A phenylalanine sits on a helix of nuclear transport factor 2, from Dikarya, offering an aromatic ring amid mostly polar neighbors. The surface around it is the site for this nanobody design.

Target sequence: MSVDFNAVATEFCNFYYNQFDSDRSQLGNLYRNESMLTFETSQLQGARDIVEKLASLPFQKVAHRISTLDAQPASANGDILVMVTGELLIDEEQNAQRYSQVFHLIPDNGSYYVFNDIFRLNYS

Starting nanobody: QWQLVESGGGLVQAGGSLRLSCTASGFKFSLFMWGWYRQTAGNEREWVAWIGPSGMKFYADSVKGRFTISRDNAKNTVYLQMNSLKPEDTAVYYCAANRSWDTDSPPRLYWGQGTPVTVSS

In silico complex, binder last:
Amino acid sequence: MSVDFNAVATEFCNFYYNQFDSDRSQLGNLYRNESMLTFETSQLQGARDIVEKLASLPFQKVAHRISTLDAQPASANGDILVMVTGELLIDEEQNAQRYSQVFHLIPDNGSYYVFNDIFRLNYS
Amino acid sequence: QWQLVESGGGLVQAGGSLRLSCTASGFKFSLFMWGWYRQTAGNEREWVAWIGPSGMKFYADSVKGRFTISRDNAKNTVYLQMNSLKPEDTAVYYCAANRSWDTDSPPRLYWGQGTPVTVSS
């Protein structure tokens, strides 16, 4: 039986956004030294720098909502490409921001870590 | 209508082990993600471990290699086996349920009442 990459991507994203929205400073073990994040125009490599960037984002409250989630094998090696679109409610703002995010998930000892992470707010 | 009941906490010496259990009712247990969080006095709750419907597991760095999460769908129970306990593991441990993503609702956590764990030096 092949891995159900749709189930993996869904479970990962539910965990990721729940943890991000509750305490993004604790996301570090989802990344590795070789992981890369593009967050808007900032590019960072390594778990420490990535988590430091996320923790420094200028908001106190955030809530992610997933509108669409697509997943497929990223290669023949069991890694998964995940594409998310959704809405982001920041602090006391009345209007949600729209976002897109891509995760590249690498299998690791019965779980996954993020090798690539690309986040963008969607500008019309 | 729903209920989460943690058990298995207590007092243990450093280096010892405990097994926490969380029994759920009023949930479609097999479809949920399940996790453990912990909280020390005056601090925010921090995540410890998560397990998904497919058996995929996530651990905080501070517990990786020492703690093991598992689930028993037939008993509607999630477990946390805690080995090589340290005084810094002292906290109230909470069971958490998270509904799998769908298009209708934002995700949210459902919490138990907590079970205290004290690790003495």

All structures here are computed, and every effect on binding is a model's judgment of the interface rather than a measurement. Numbering is sequential along each chain, with no antibody scheme.

That ring is the target's Phe15, and the nanobody's Trp47, Trp50 and Phe58 start out gathered around it. The CDR2 loop also covers target Glu11, while CDR3 reaches target Asn14 and Ile66. Each mutant is made from the running best and compared with it.

## Mutant 1: CDR1 and CDR2 together

Q: What does Met33Ile/Gly52Tyr/Phe58Ile do?

A: Computed binding goes down, and the starting design stays. Originally, Met33 rests on target Glu11, Gly52 grazes it, and Phe58 nestles against target Phe12, Phe15 and Leu30. The mutant cannot be placed reliably. Crowding at 52 or losing the ring at 58 could be responsible, but the swaps are not separated.

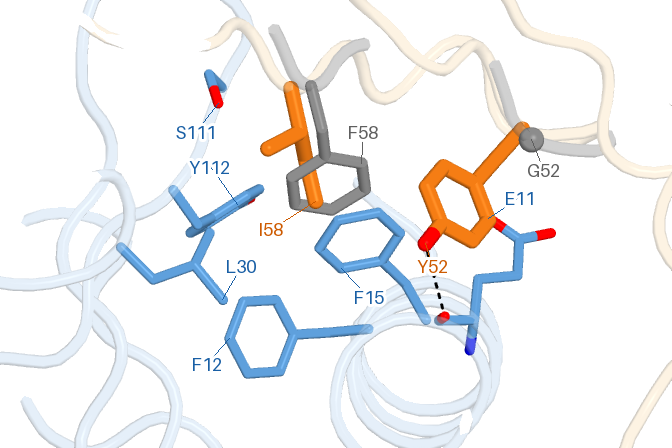
Phe58Ile and Gly52Tyr, with old side chains in gray and new in orange, near target Glu11, Phe12, Phe15 and Leu30 in blue. Only one of the repeated predictions is pictured each time, with dashes for its possible hydrogen bonds; the text counts only contacts that most of the models share.

## Mutant 2: An acid in CDR2

Q: How does Pro53Asp fare?

A: Computed binding holds level, so proline stays. Its packing against target Glu11 gives way to a backbone hydrogen bond. Framework residues Tyr37 and Arg45 gain hydrogen bonds to target Gln19 and Gln26, but Glu44 nears the like-charged target Asp23, perhaps offsetting them.

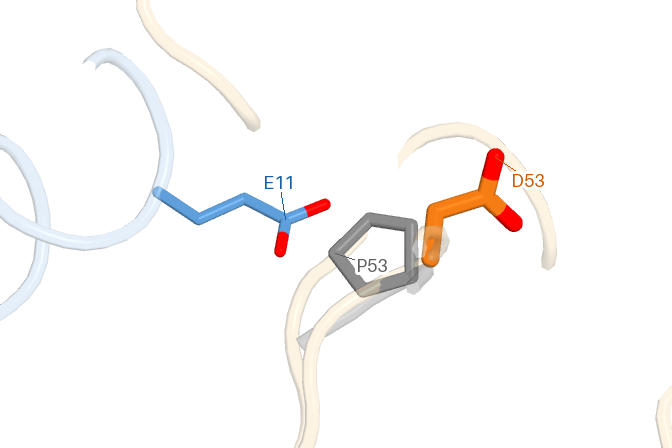
Pro53Asp beside target Glu11.

## Mutant 3: A longer side chain in CDR3

Q: What comes of Ser100Met?

A: The calculation favors it, making it the running best. Serine only brushes target Asn14, whereas methionine lies against both Glu11 and Asn14 on the target helix. The longer, flexible chain probably covers surface that serine cannot reach.

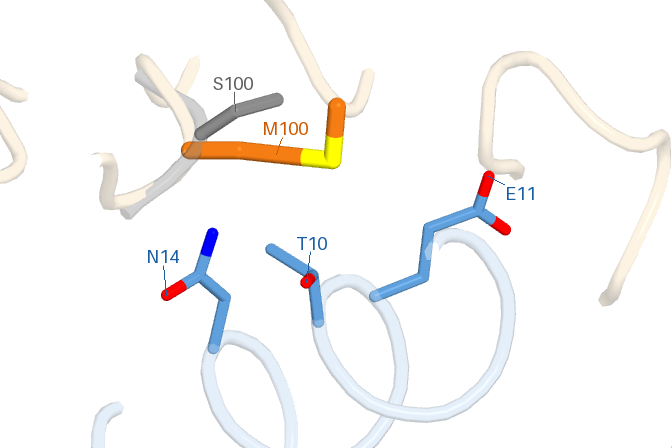
Ser100Met with target Thr10, Glu11 and Asn14.

## Mutant 4: Lysine at 58

Q: What happens with Phe58Lys?

A: Computed binding goes down sharply, and the swap is dropped. Phenylalanine fits against target Phe12, Phe15 and Leu30, while the mutant has no dependable pose. Burying a charge in that oily patch is likely costly.

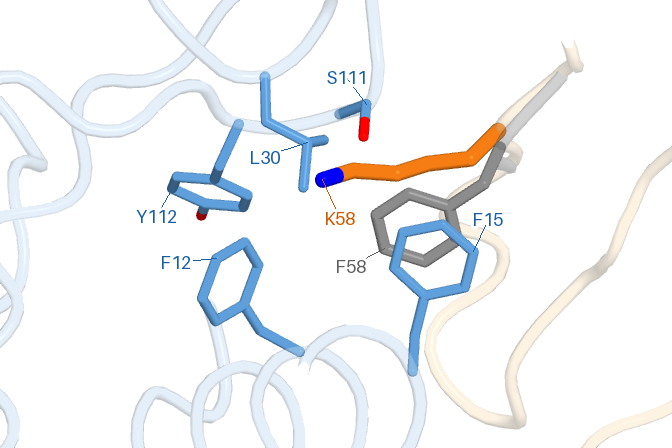
Phe58Lys, laid onto the earlier design's pose, near target Phe12, Phe15 and Leu30.

## Mutant 5: An amide in CDR1

Q: Does Met33Gln change anything?

A: By the score it is a tie, and Met33 remains. Methionine leans on target Glu11 and Phe15. Glutamine instead hydrogen-bonds to the backbone of target Glu11 and meets target Asn14, apparently an even trade.

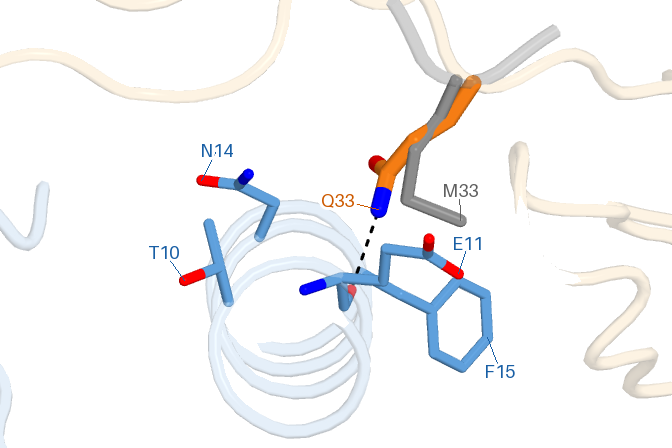
Met33Gln among target Glu11, Asn14 and Phe15.

## Mutant 6: Lysine at 54

Q: Where does Ser54Lys land?

A: It is superior by the score and carries forward. Serine's side-chain hydrogen bond to target Glu11 goes, but the backbone bond survives. Lysine stretches along target Ala7 and Glu11 and forms a salt bridge with target Asp4, so a long, positive side chain seems to suit this acidic stretch. Binder Trp47, Met56 and Asp61 also gain hydrogen bonds.

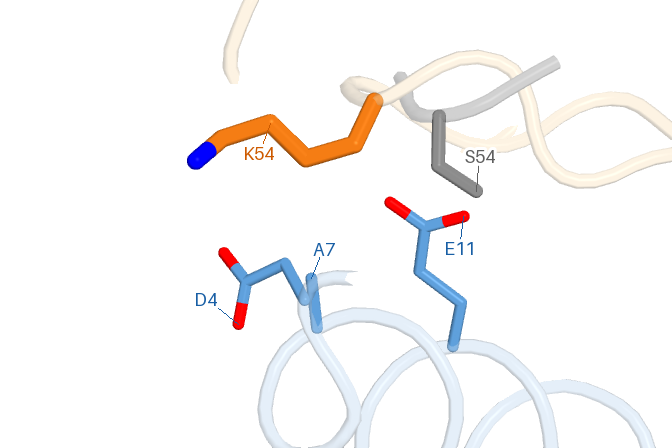
Ser54Lys with target Asp4, Ala7 and Glu11.

## Mutant 7: Histidine at 52

Q: What is the effect of Gly52His?

A: The calculation strongly disfavors it, so glycine stays. Gly52 makes only glancing contact with target Glu11, yet histidine leaves no trustworthy pose. There may be no room for a ring, or the loop may need glycine's backbone freedom. Either would also fit the earlier mutant containing Gly52Tyr.

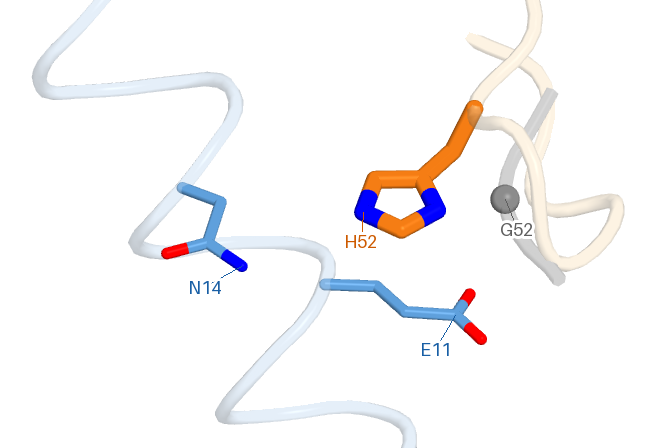
Gly52His near target Glu11 and Asn14.

## Mutant 8: Glutamine in a new background

Q: How does Met33Gln do with Lys54 present?

A: Computed binding goes down, and Met33 is kept. Methionine now spans target Glu11, Asn14 and Phe15, which glutamine merely skims, without its earlier hydrogen bond. Binder Trp101 also trades its backbone bond to target Asn14 for packing. The same swap can evidently play out differently as its surroundings change.

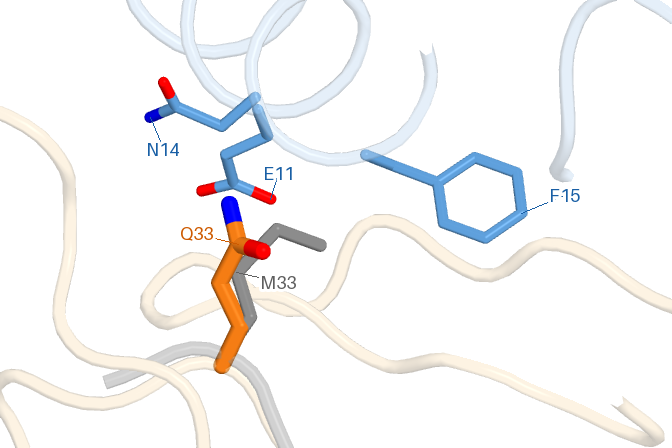
Met33Gln facing target Glu11, Asn14 and Phe15.

## Mutant 9: Two conservative swaps

Q: What about Met56Leu/Arg99Lys?

A: Computed binding goes up, and both join the running best. Leucine keeps methionine's contacts with target Val8, Glu11 and Tyr112 but leaves target Ser111, while binder Phe58 picks up packing against target Leu30. Position 99 hardly reaches target Asn14 either way. A neater fit at 56 is plausible, though neither swap is tested alone.

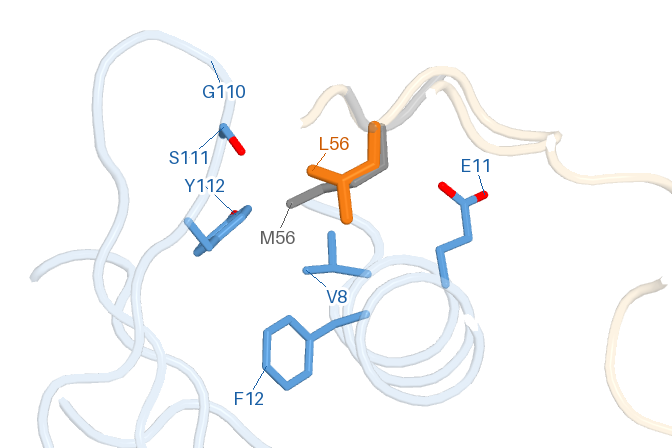
Met56Leu with target Val8, Glu11, Ser111 and Tyr112.

## Mutant 10: Three neighbors in CDR3

Q: How does Trp101Ile/Asp102Thr/Thr103Glu compare?

A: The trio is favored by the calculation and kept. Tryptophan lies on target Ile66 and Leu69 and hydrogen-bonds to the former's backbone. Isoleucine settles among target Asn14, Tyr17 and Ile66, preserving the backbone bond to Asn14. Positions 102 and 103, previously without stable contacts, now brush the target strand around Arg65. The loop may sit better as a whole, but no single swap can claim the gain.

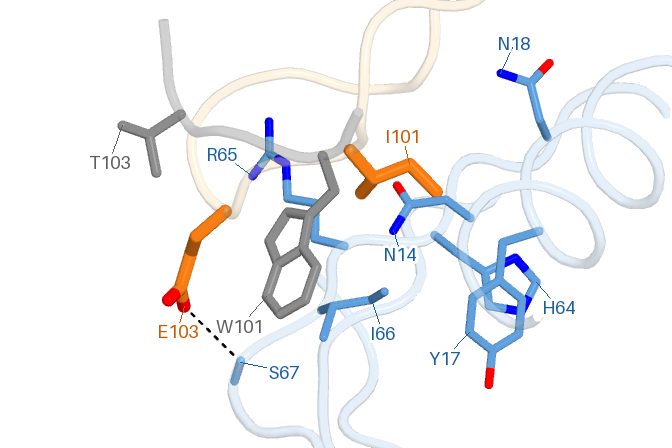
Trp101Ile and Thr103Glu with target Asn14, Tyr17, Arg65, Ile66 and Ser67.

## Mutant 11: Positions 33 and 101

Q: What follows from Met33Val/Ile101Lys?

A: It is far inferior by the score and is discarded. Met33 had covered target Asn14 and Phe15, and Ile101 target Asn14, Tyr17 and Ile66. With no reliable pose for the mutant, both valine's short reach and lysine's charge in a largely nonpolar spot are suspects.

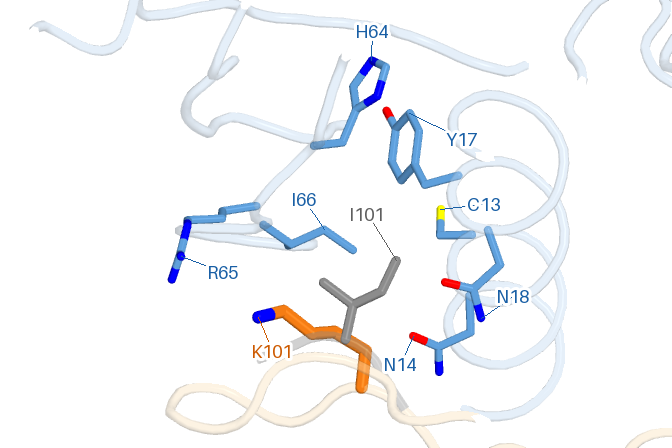
Ile101Lys near target Asn14, Tyr17 and Ile66.

## Mutant 12: A larger ring at 58

Q: Which way does Phe58Trp go?

A: The calculation disfavors it, so Phe58 stays. Tryptophan still meets target Phe12 and Phe15, adding contact with target Glu11 and a hydrogen bond to target Ser111. However, it loses target Leu30, and binder Leu56 loses its backbone bond to target Glu11. The bigger ring may fit the patch less well and nudge the loop.

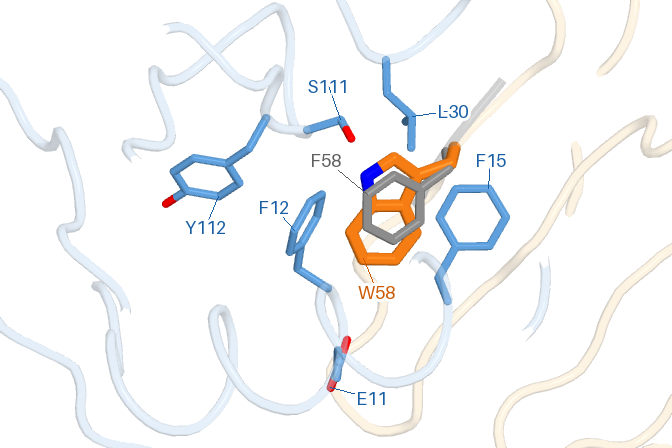
Phe58Trp among target Phe12, Phe15, Leu30 and Ser111.

## Mutant 13: Glycine in CDR3

Q: What does Pro107Gly bring?

A: Computed binding goes up, giving a new running best. Proline presses on target Asn18, while glycine only grazes that residue and target His64. Elsewhere, binder Thr102 gains a backbone-to-backbone hydrogen bond with target Ile66, and Pro106 settles on target Ala63. Added flexibility probably lets the loop line up with the target strand.

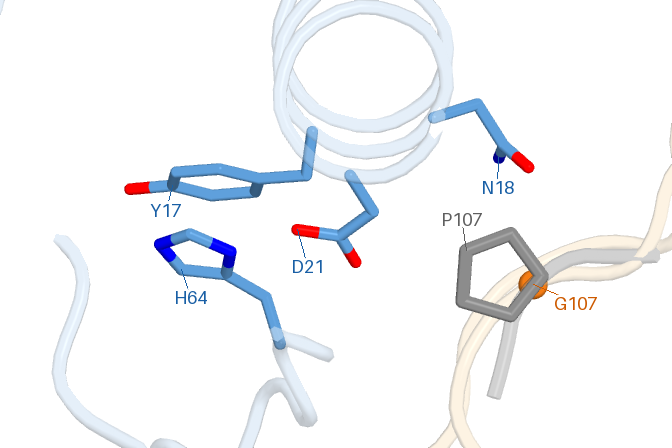
Pro107Gly with target Tyr17, Asn18, Asp21 and His64.

## Mutant 14: Two glutamines

Q: How does Phe58Gln/Thr102Gln turn out?

A: The pair is inferior by the score and is left behind. Gln58 abandons the hydrophobic patch for hydrogen bonds to target Ser111 and Tyr112. Positions 102 and 103 both lose backbone bonds to target Ile66. Extra packing by binder Trp50 and a salt bridge from Lys64 to target Asp108 apparently cannot compensate.

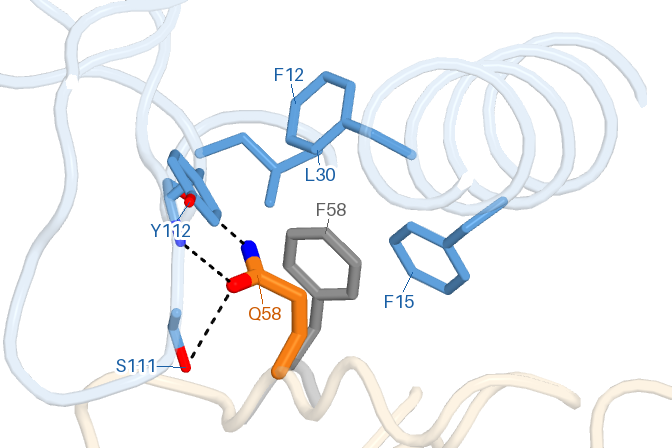
Phe58Gln with target Phe12, Phe15, Leu30, Ser111 and Tyr112.

## Mutant 15: An isomer at 109

Q: What is the verdict on Leu109Ile?

A: Computed binding is essentially unchanged, and leucine stays. Both side chains sit at the fringe, just reaching target Asn18 and Ser22. Small shifts elsewhere, including a lost hydrogen bond from binder Asn98 to target Asn18 and new packing of Glu103 on target Ser67, have no clear net effect.

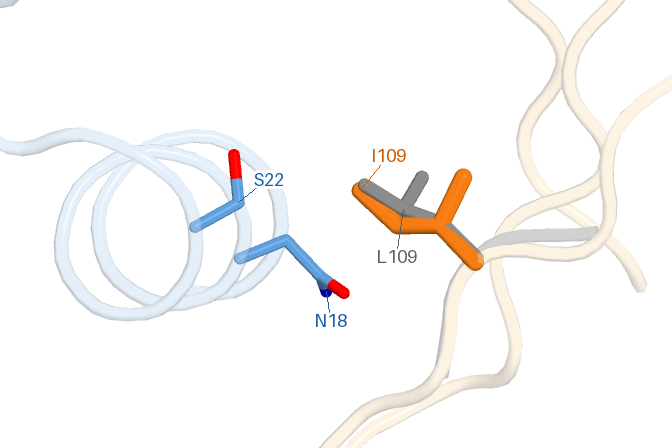
Leu109Ile beside target Asn18 and Ser22.

## Mutant 16: A swap in each loop

Q: What does Met33Ile/Lys57Ala/Arg108Tyr do?

A: Computed binding goes down, so none is kept. Ile33 retains target Asn14 but loses target Glu11 and Phe15, and binder Tyr37 loses its hydrogen bond to target Gln19. Contacts at 57 and 108 are unchanged. That points toward position 33 without isolating it.

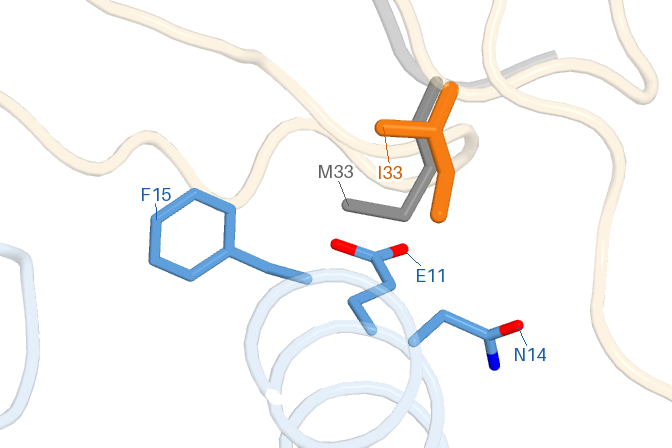
Met33Ile with target Glu11, Asn14 and Phe15.

## Mutant 17: Threonine at 57

Q: How does Lys57Thr fare?

A: The calculation has no real preference, so lysine remains. Both residues make a backbone hydrogen bond to target Ser111, which presumably depends little on the side chain.

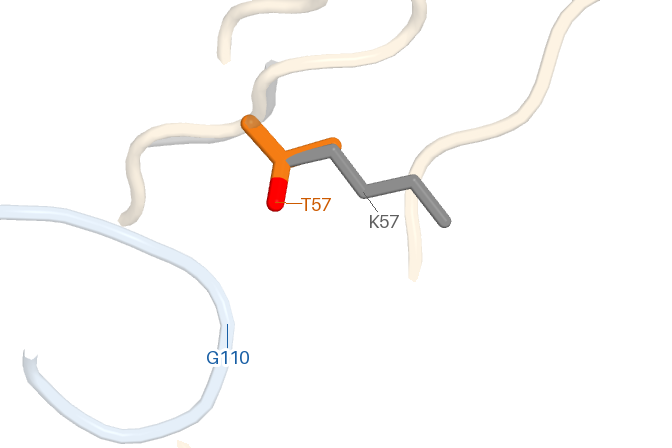
Lys57Thr near target Gly110.

## Mutant 18: An acid in CDR1

Q: What happens with Leu31Asp?

A: It is about equal by the score and is not adopted. Neither residue keeps a lasting contact with the target, which likely explains why so large a chemical change matters so little.

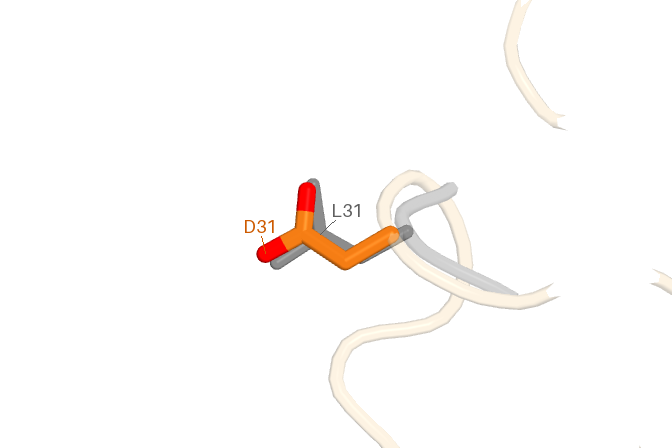
Leu31Asp, with no target residue close enough to draw.

## The overall best

Mutant 13 is the overall best, carrying Ser54Lys/Met56Leu/Arg99Lys/Ser100Met/Trp101Ile/Asp102Thr/Thr103Glu/Pro107Gly. Its computed binding is far above that of the start, and its interface is predicted with confidence.

Final nanobody: QWQLVESGGGLVQAGGSLRLSCTASGFKFSLFMWGWYRQTAGNEREWVAWIGPKGLKFYADSVKGRFTISRDNAKNTVYLQMNSLKPEDTAVYYCAANKMITEDSPGRLYWGQGTPVTVSS

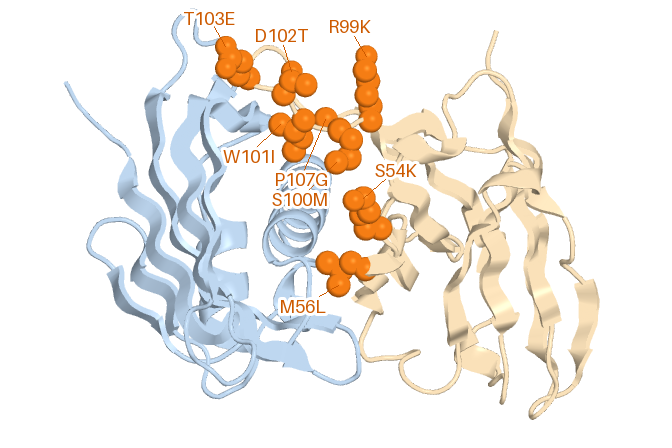
The final complex, with the target in pale blue, the binder in pale orange and side chains that differ from the start as orange spheres.

## What this target wants

The predictions favor an aromatic core of binder Trp47, Trp50 and Phe58 around target Phe15, with Met33 alongside. At 58, phenylalanine suits the hydrophobic patch best among the residues tried. Near target Glu11, they favor glycine at 52, a long positive side chain at 54 and a nonpolar one at 56. Lys54's salt bridge is absent from the final model, so its packing may matter as much as its charge.

In CDR3, the predictions favor nonpolar side chains at 100 and 101 against target Asn14, and a flexible glycine at 107, with the backbone of 102 and 103 bonding to target Ile66. Binder positions 31, 53, 57 and 109 tolerate the single swaps tried.

The calculations argue against bulk at 52 and against charge or a larger ring at 58. More tentatively, since these swaps come in combinations, they disfavor short branched residues at 33, glutamine at 58 and lysine at 101.